Engineer: The target is the hemerythrin-like metal-binding domain protein from Rhodoblastus acidophilus.

Target sequence: MLIKWKDQFSIDGAIIDDDHRNLLDRINYIVTSIDARCCAKDASNAFRDLFRVTEAHFRREEALQKAASLPAAQTHHFDHDDILASFRIHIDEIEYSLSQSNDQEKKRCLSRSKAILYRWILSHIIGDDRVMIDYVSAMQAADDYWRTTSLDELATHMDSPAIERHPKSLAG

Starting minibinder: MEELLKEFKKQLPDDIEYLKRYLSIDEIMLSIFKEDDDGGDDDDFIKFVKQFIEYLEKKIEEYEKKQ

Folding the sequences together gives this model.
């Protein structure tokens, strides 16, 4: 029971859709890993990786929306900090739950993971992000770094000053 | 199950537009899981989603009666 990509999820047919596919693939991997009773550390590491790439995705959306002058989104119930905080809390629970011999606790962990991750990703794609559809052309004004860098690469730069990692265009 | 429902109910805001959005998303999620069933035993999760949908419908109805 995994969420497959559907054409109705499309927003821009480009970098945003690539991000959403990446996030969905990572979420499905986490769910599969928990269901298969794989190593608790592997599952929690996958979740930590999801946290990092989700943060990078949020930074890209903010940069694109700023370049397009899109009004600031009010996402007080699905805002970036609330979702990331939920991820952090659940990471610790995954390691505990998977270390138990109790099948009931594992099933609860799996259901909770699906509730957090699947509800978030769908709310994000078919809810909060739909506003960007009308601004796809305007978002082309954003810097090429944000428009073209793959999500995985973007995430590797989140822990470092981006200027130091991208020495181009400092001074002509 | 009941603890999971209680946790998610506690996080819901008193905001009718948010409740309607959550209901729509959960209905889509339930539809997707029915179509994409890959043989896993997800009865507990599907039951959670159905119960949460019923709760959201009830909350929306109560909100609209007060308006």
């Amino acid at each position: 029971m995994l969420i497959k990509w559907k054409d109705q999820f499309s927003i821009d047919g480009a970098i945003i859709d690539d991000d959403h596919r990446n996030l969905l693939d990572r979420i499905n991997y986490i769910v599969t890993s928990i269901d298969a009773r794989c190593c608790a550390k592997d599952a929690s590491n996958a979740f930590r990786d999801l946290f990092r790439v989700t943060e990078a995705h949020f930074r890209r959306e903010e940069a694109l929306q700023k370049a397009a002058s899109l009004p600031a989104a009010q996402t007080h119930h699905f805002d970036h900090d609330d979702i990331l905080a939920s991820f952090r809390i659940h990471i610790d629970e995954i390691e505990y739950s998977l270390s138990q011999s109790n099948d009931q606790e594992k099933k609860r962990c799996l259901s909770r993971s699906k509730a957090i991750l699947y509800r978030w990703i769908l709310s994000h794609i078919i809810g909060d992000d739909r506003v960007m559809i009308d601004y796809v052309s305007a978002m082309q004004a954003a810097d090429d770094y944000w428009r073209t860098t793959s999500l995985d690469e973007l995430a590797t730069h989140m822990d470092s000053p981006a200027i130091e990692r991208h020495p181009k265009s400092l001074a002509g | 199950m009941e603890e999971l429902l209680k946790e998610f109910k506690k996080q819901l805001p008193d905001d009718i537009e948010y409740l309607k959005r959550y209901l729509s998303i959960d209905e889509i999620m339930l539809s997707i899981f029915k179509e994409d069933d890959d043989g896993g035993d997800d009865d507990d999760f599907i039951k959670f989603v159905k119960q949460f949908i019923e709760y959201l419908e009830k909350k929306i109805e109560e909100y609209e009666k007060k308006q």

Analyst: All structures and outcomes here come from computation, not from experiment.

Engineer: The first step is Met29Asp + Phe45Trp. Binder Met29, in helix 2, rests against target Tyr118, Arg119 and Leu122, and Phe45, in helix 3, against target Ser111, Lys114 and Ala115. Would this be a stronger or a weaker candidate?

Analyst: Far weaker, by prediction, and no reliable pose emerges. A charge beside hydrophobic side chains may be costly, or the larger ring may not fit.

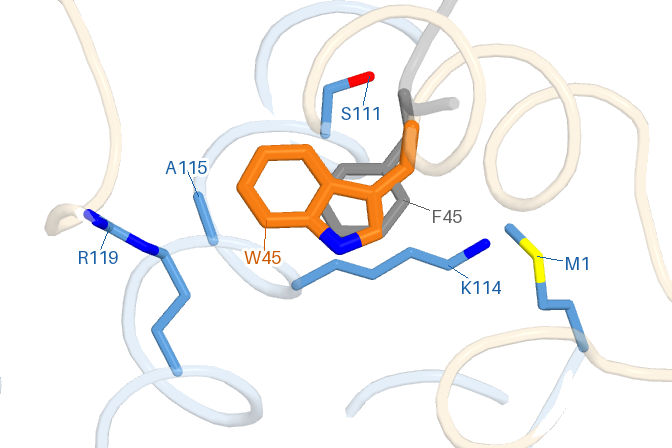
Phe45Trp is laid onto the earlier pose, with the old side chain gray, the new one orange, and target residues including Lys114 and Ala115 blue. Here and below, any dashes link polar atoms that lie close in one sampled model; some don't hold up in repeat predictions, and the text doesn't count them.

Engineer: In Ile32Met + Phe52Glu, the helix 2 isoleucine touches target Lys6 and Leu122, and the helix 3 phenylalanine touches target Arg119. Is this a poorer binder than the starting design?

Analyst: Yes, it is predicted to be poorer, and its placement is uncertain. Flexible methionine may fill the space less well than branched isoleucine, though the glutamate could also be responsible.

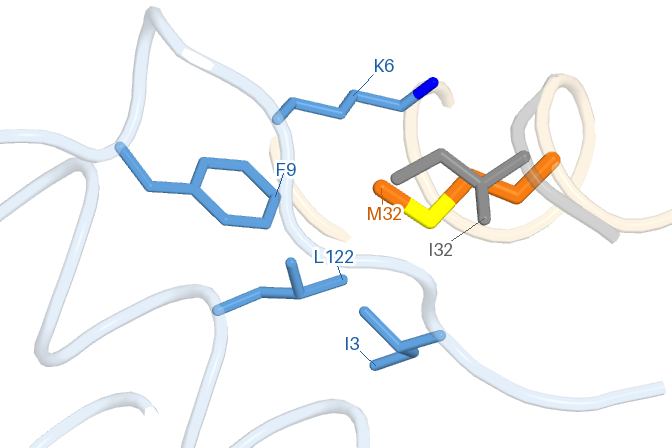
Ile32Met is shown with target Ile3, Lys6, Phe9 and Leu122.

Engineer: Binder Asp36, in helix 2, grazes target Met1, Leu2, Lys4 and Lys6, while loop residue Asp38 just reaches target Met1. Summarise the binding consequence of Asp36Tyr + Asp38Glu.

Analyst: Greatly reduced binding is predicted. There is no trustworthy pose, and such faint original contacts don't explain the drop.

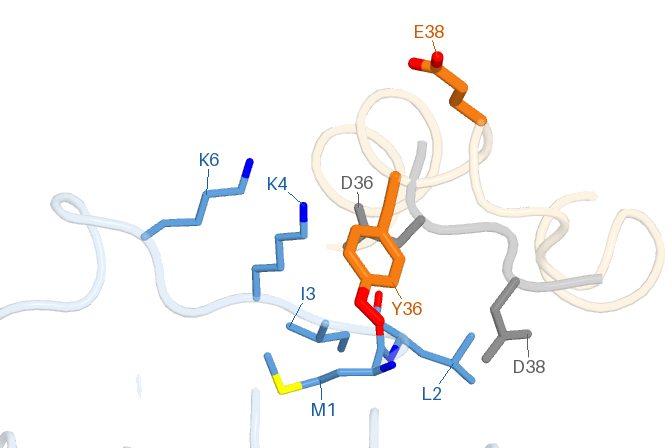
Asp36Tyr + Asp38Glu appears beside target Met1, Leu2, Lys4 and Lys6.

Engineer: Tyr22Glu + Phe45Ile removes a helix 2 ring lying against target Arg119 and the ring on target Ser111, Lys114 and Ala115. Stronger or weaker?

Analyst: Stronger, the predictions say, making it the best design so far. Glu22 forms a salt bridge with target Arg119, and Ile45 sits on target Lys114 and Ala115. Binder Met1 and Leu4 gain contacts along that helix, while binder Phe8 and Phe48 leave target Ala115. Either charge pairing or a better fit of the smaller isoleucine could account for the gain.

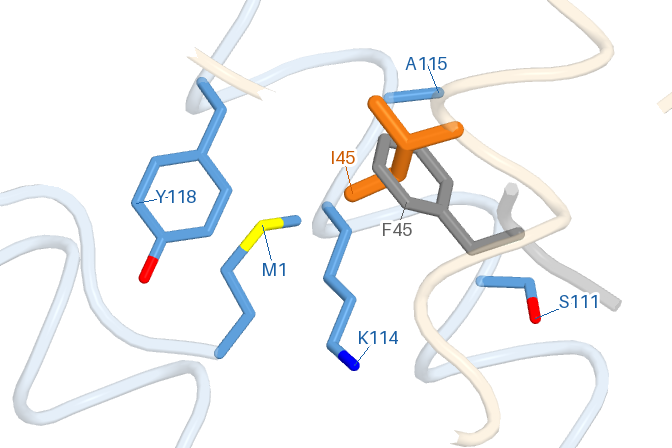
Phe45Ile is shown with target Ser111, Lys114, Ala115 and Tyr118.

Engineer: On that background comes Ile25Lys + Met29Arg. In helix 2, Ile25 covers target Ser123, Ile126 and Gly127, and Met29 covers target Arg119, Leu122 and Ser123. Is this a poorer binder?

Analyst: Yes, far poorer in the prediction, with no dependable pose. Both replacements put positive charge on a largely nonpolar patch near target Arg119, which probably disrupts packing and adds repulsion.

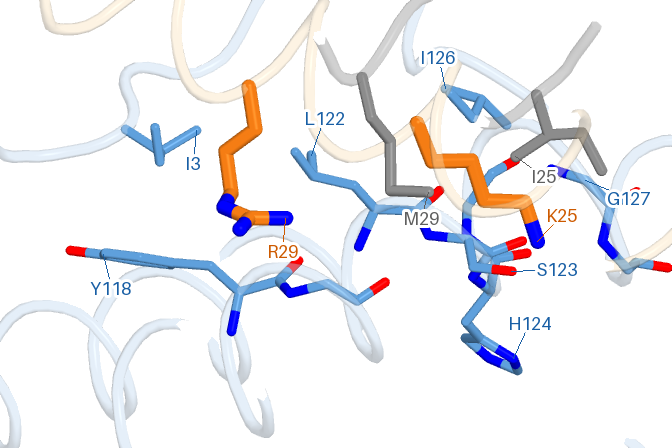
Ile25Lys + Met29Arg is laid onto the earlier pose near target Arg119, Leu122, Ser123 and Ile126.

Engineer: Binder Phe8, in helix 1, leans on target Arg119. Asp36 now touches target Met1 and Ile3, hydrogen-bonds to the target's Lys4 backbone and pairs with its Lys6. What does Phe8Tyr + Asp36Phe do to binding?

Analyst: Predicted binding falls sharply, and the binder cannot be placed reliably. Losing the aspartate's polar contacts may matter in this background, but neither replacement is tested alone.

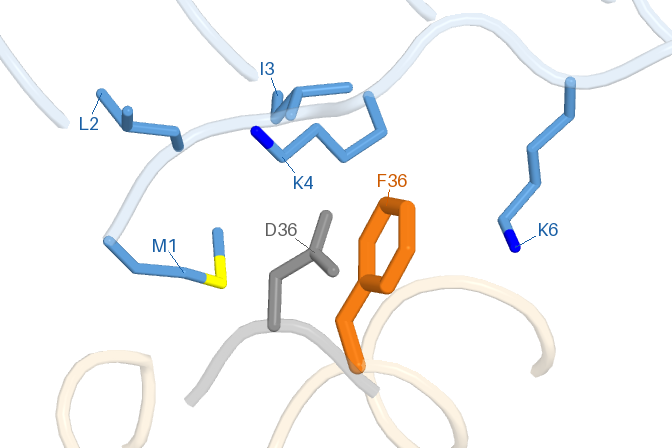
Asp36Phe is shown with target Met1, Ile3, Lys4 and Lys6.

Engineer: Glu22Gln + Ile32Met changes the glutamate paired with target Arg119 and the isoleucine nestled among target Ile3, Lys6, Phe9 and Leu122. Would it be stronger or weaker?

Analyst: Much weaker, as modelled. Gln22 hydrogen-bonds to target Ser123, and Met32 keeps only target Ile3 and Phe9. The pose shifts, taking binder Ile25 off target Ile126 and Gly127, and binder Met1 off target Ala115. Ile32Met has now appeared in two setbacks, which suggests a poor fit without proving it.

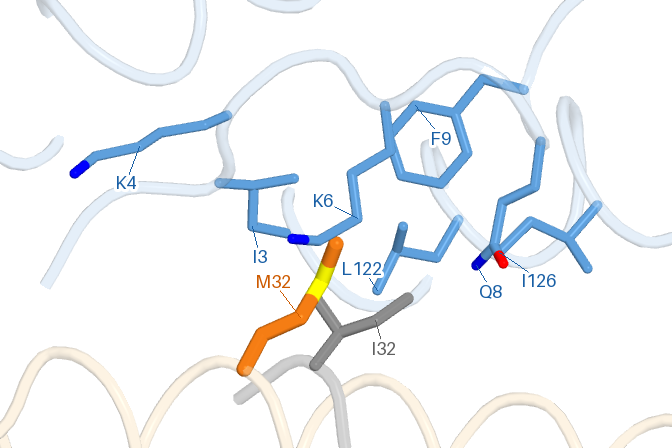
Ile32Met appears among target Ile3, Lys6, Phe9 and Leu122.

Engineer: Phe8Trp + Ile25Glu alters the ring on target Arg119 and the isoleucine on target Ser123, Ile126 and Gly127. Is it poorer than the best design so far?

Analyst: Yes, it is expected to bind far more poorly, and no credible pose is found. Both charges at binder position 25 have accompanied large losses, so I suspect it needs a hydrophobic side chain, though tryptophan's bulk may contribute.

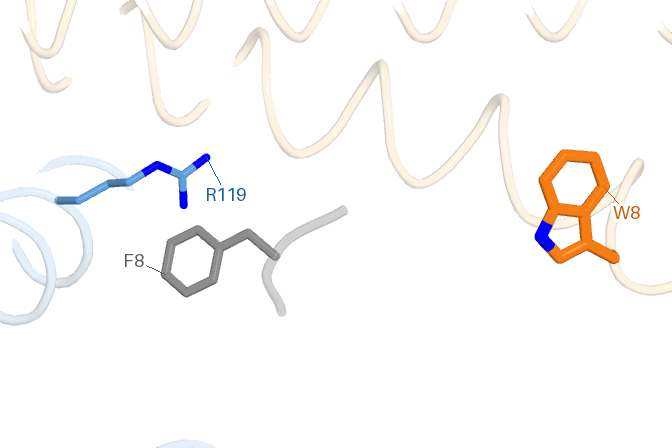
Phe8Trp is laid onto the earlier pose beside target Arg119.

Engineer: Binder Arg21, in helix 2, touches target Gly127, hydrogen-bonds to its backbone and pairs with target Asp128. Asp36 still holds target Met1, Ile3, Lys4 and Lys6. Summarise the consequence of Arg21Ser + Asp36Phe.

Analyst: Much reduced binding, by computation, with the pose unresolved. Giving up salt bridges at both ends of helix 2 together may leave it poorly anchored.

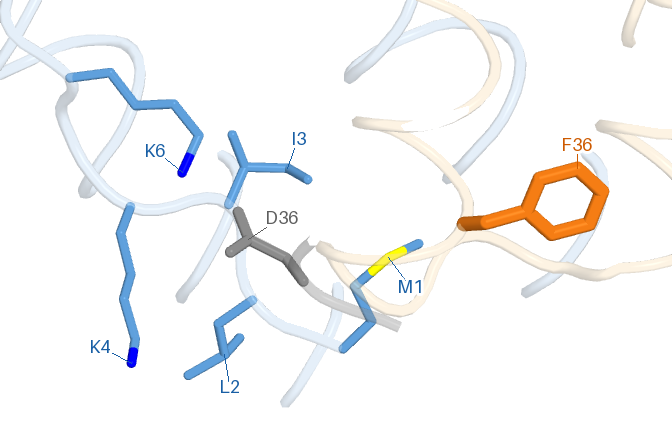
Asp36Phe is laid onto the earlier pose near target Met1, Ile3, Lys4 and Lys6.

Engineer: Phe8Tyr + Asp37Ala changes the ring against target Arg119 and a loop aspartate that only brushes target Met1. A stronger or a weaker candidate?

Analyst: Stronger, by prediction, so both replacements carry forward. Tyr8 and Ala37 keep much the same contacts. Binder Glu3 gains a salt bridge to target Arg108, while binder Asp42 loses one to target Lys114. These contacts don't clearly explain the gain, but Phe8Tyr is evidently acceptable despite its earlier pairing.

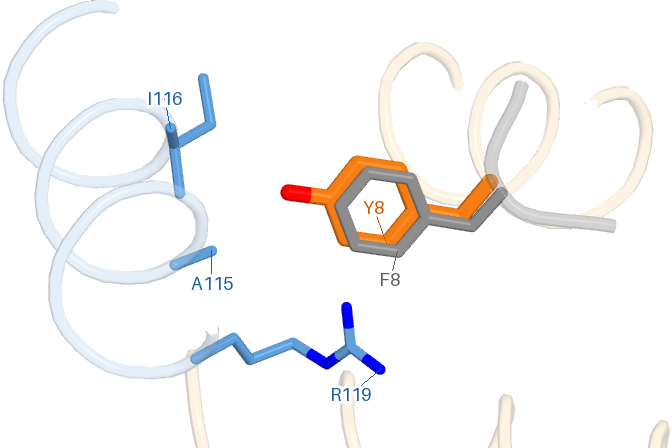
Phe8Tyr is shown with target Ala115, Ile116 and Arg119.

Engineer: Ile45Val + Phe52Ile shrinks two helix 3 residues, the first on target Met1, Ala115 and Tyr118, the second on target Arg119. Is this a poorer binder?

Analyst: No, it is predicted to be about equivalent, and it isn't kept. Val45 meets target Lys114 and Ala115, and Ile52 still reaches target Arg119. Binder Leu4 leaves target Arg112, and binder Asp38 loses a hydrogen bond to the target's Met1 backbone. Smaller hydrophobic side chains seem sufficient at both positions.

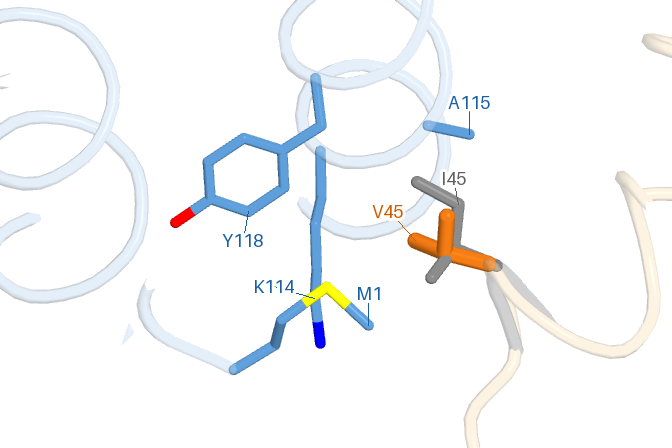
Ile45Val appears with target Met1, Lys114, Ala115 and Tyr118.

Engineer: Binder Arg21 pairs with target Asp128, and Met29 lies across target Arg119 and Leu122. How would you summarise Arg21Gly + Met29Ile?

Analyst: A large reduction in predicted binding, without a convincing pose. Glycine removes the charge and tends to loosen helices, while isoleucine may lack methionine's reach. Either could be the cause.

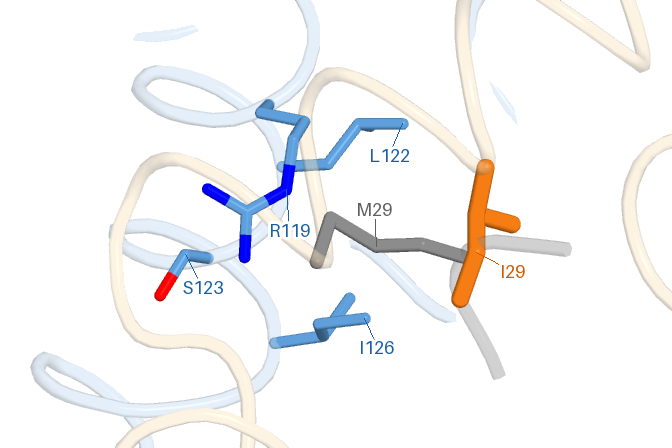
Met29Ile is laid onto the earlier pose near target Arg119, Leu122, Ser123 and Ile126.

Engineer: In Met1Phe + Asp26Ser, the binder's first residue touches target Ala115, and its helix 2 aspartate forms a salt bridge with target Arg119. Stronger or weaker?

Analyst: Far weaker, as computed. Phe1 contacts target Ser111 and Ala115, but Ser26 has no lasting partner. Binder Asp42 and Ile45 pick up target Lys114, binder Arg21 meets target His77, and binder Asp38 loses its bond to target Met1. The missing salt bridge plausibly outweighs the additions, though the phenylalanine may share the blame.

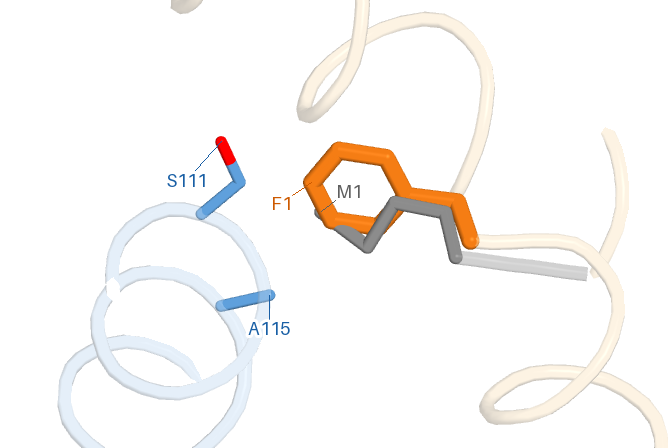
Met1Phe is shown with target Ser111 and Ala115.

Engineer: Next is Asp26Glu + Asp36Phe + Phe48Met. Asp26 pairs with target Arg119, which helix 3's Phe48 also touches, and Asp36 engages target Ile3, Lys4 and Lys6. Is this a poorer binder?

Analyst: No, it is predicted to be better, and all three are kept. Glu26 preserves the salt bridge, Phe36 lies over target Leu2, Ile3 and Lys4, and Met48 hardly reaches the target. Target Arg119 gains binder Phe33 but loses binder Glu22 and Phe52. Target Lys114 gains binder Asp42 and Ile45, and target Lys6 loses binder Ile32. Asp36Phe was in two much weaker variants, so its value probably depends on the accompanying replacements.

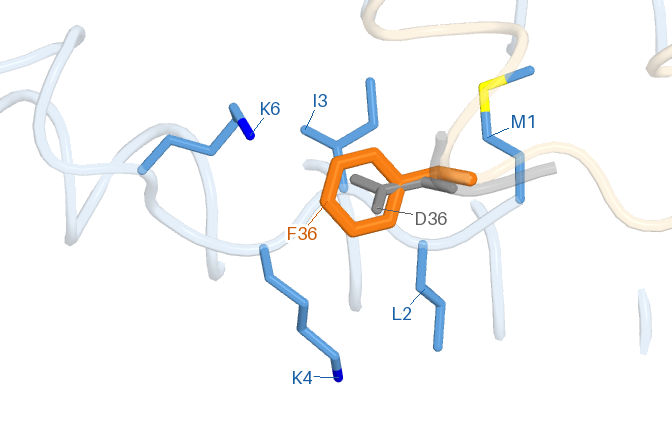
Asp36Phe appears beside target Leu2, Ile3, Lys4 and Lys6.

Engineer: Binder Tyr8 now rests on target Arg119 and hydrogen-bonds to it, while Glu22 only skims it. Summarise the consequence of Tyr8His + Glu22Asp.

Analyst: Reduced binding is expected. His8 keeps both interactions, and Asp22 makes no persistent contact. That small difference doesn't readily explain the loss.

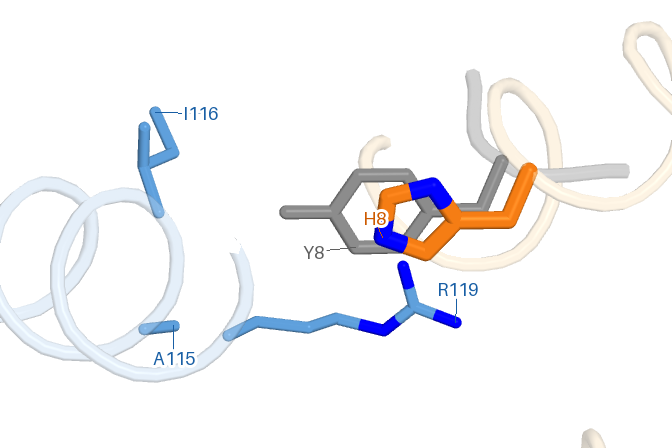
Tyr8His is shown with target Ala115, Ile116 and Arg119.

Engineer: In helix 2, Phe33 spans target Met1, Ile3, Tyr118, Arg119 and Leu122, and Phe36 covers target Leu2, Ile3 and Lys4. Would Phe33Leu + Phe36Tyr be stronger or weaker?

Analyst: Neither; it seems equivalent in the prediction and isn't adopted. Leu33 retains only target Met1 and Leu122, Tyr36 keeps the ring's contacts, and binder Ile32 gains target Ile126. Preserving nonpolar packing may be enough here.

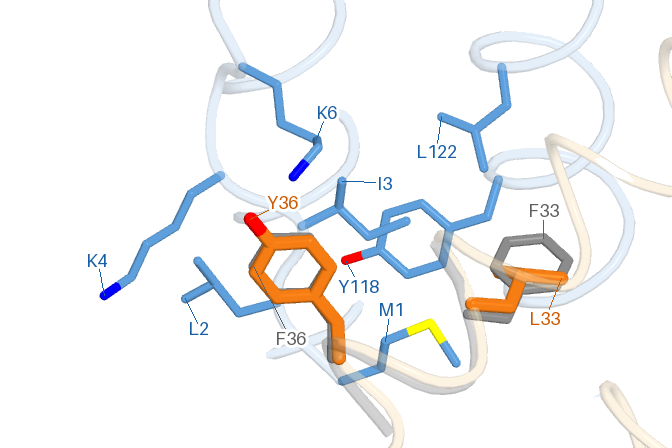
Phe33Leu + Phe36Tyr appears with target Met1, Leu2, Ile3, Tyr118 and Leu122.

Engineer: Glu22Arg + Val49Thr changes residues in helices 2 and 3 that each scarcely contact target Arg119. Is it poorer than the best design so far?

Analyst: No, it is modelled as a better binder and takes over. Arg22 hydrogen-bonds to target Ser123, despite sitting near the like charge of target Arg119, and Thr49 stays peripheral. The new bond may outweigh the repulsion, but the threonine's share is unknown.

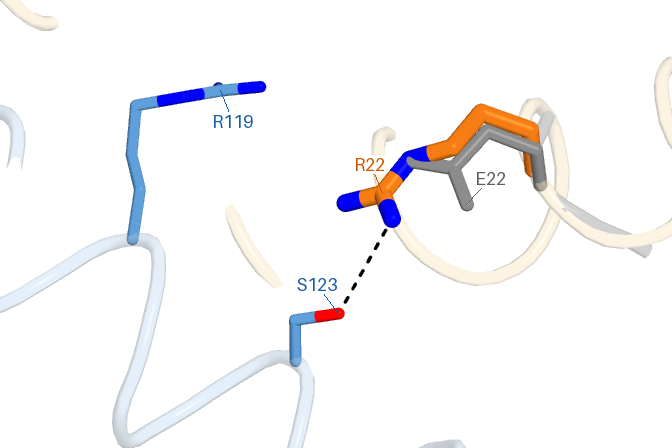
Glu22Arg is shown with target Arg119 and Ser123.

Engineer: Binder Phe36 lies on target Leu2, Ile3, Lys4 and Lys6, and Met48 brushes target Ala115 and Arg119. What is the consequence of Phe36Trp + Met48Glu?

Analyst: Greatly reduced binding, by prediction. Trp36 keeps only target Ile3 and Lys4, and Glu48 finds no stable partner. Target Arg112 gains contact with binder Leu4 but loses its salt bridge to binder Glu7. Tryptophan may be too bulky, or the added charge may unsettle helix 3.

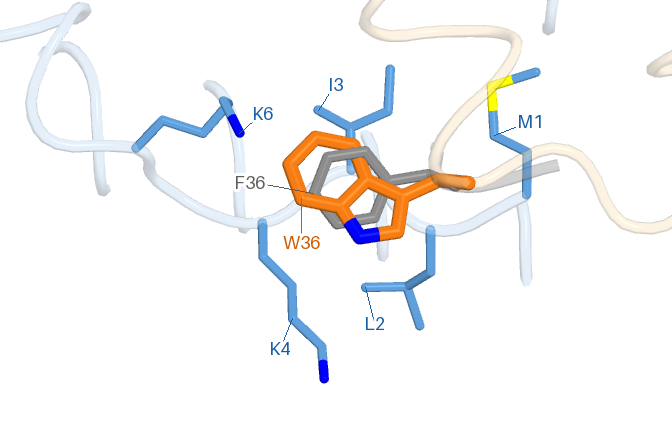
Phe36Trp appears beside target Leu2, Ile3, Lys4 and Lys6.

Engineer: Which design comes out best overall?

Analyst: The one carrying Phe8Tyr + Tyr22Arg + Asp26Glu + Asp36Phe + Asp37Ala + Phe45Ile + Phe48Met + Val49Thr. It is predicted to bind far better than the start, with a confidently modelled interface.

Its sequence: MEELLKEYKKQLPDDIEYLKRRLSIEEIMLSIFKEFADGGDDDDIIKMTKQFIEYLEKKIEEYEKKQ

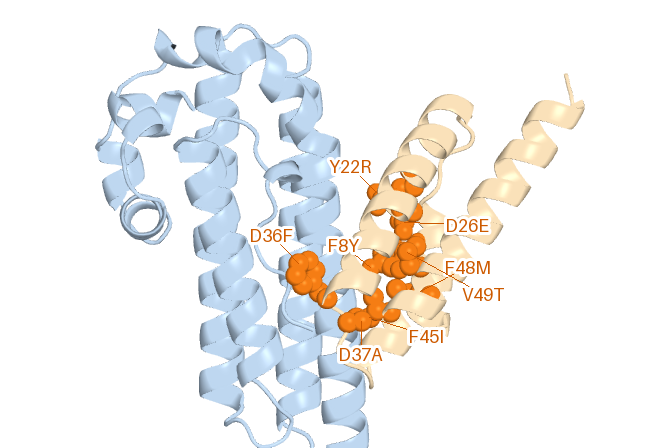
The whole final complex shows the target in pale blue and the binder in pale orange, with side chains that differ from the start as orange spheres.

Engineer: What does this target want from a binder?

Analyst: The predictions favor a hydrophobic face on binder helix 2. Ile25, Ile28 and Met29 cover the target helix from Arg119 to Gly127, Ile32 and Phe33 bridge target Ile3 and Leu122, and a phenylalanine or tyrosine at 36 can cover the target's N-terminal loop. In binder helix 3, isoleucine or valine at 45 suits target Lys114 and Ala115.

Around that face, they favor acidic partners for the target's basic residues: binder Glu26 for Arg119, Glu7 for Arg112, Glu35 for Lys6 and Asp42 for Lys114. Binder Tyr8 also rests on target Arg119, while binder position 22 accepts a long side chain of either charge.

They disfavor charges at binder positions 25 and 29, methionine at 32, losing the acid at 26 or the arginine at 21, and tryptophan at 8, 36 or 45. Every replacement comes with at least one other, so each of these preferences is an inference that may shift with its neighbours.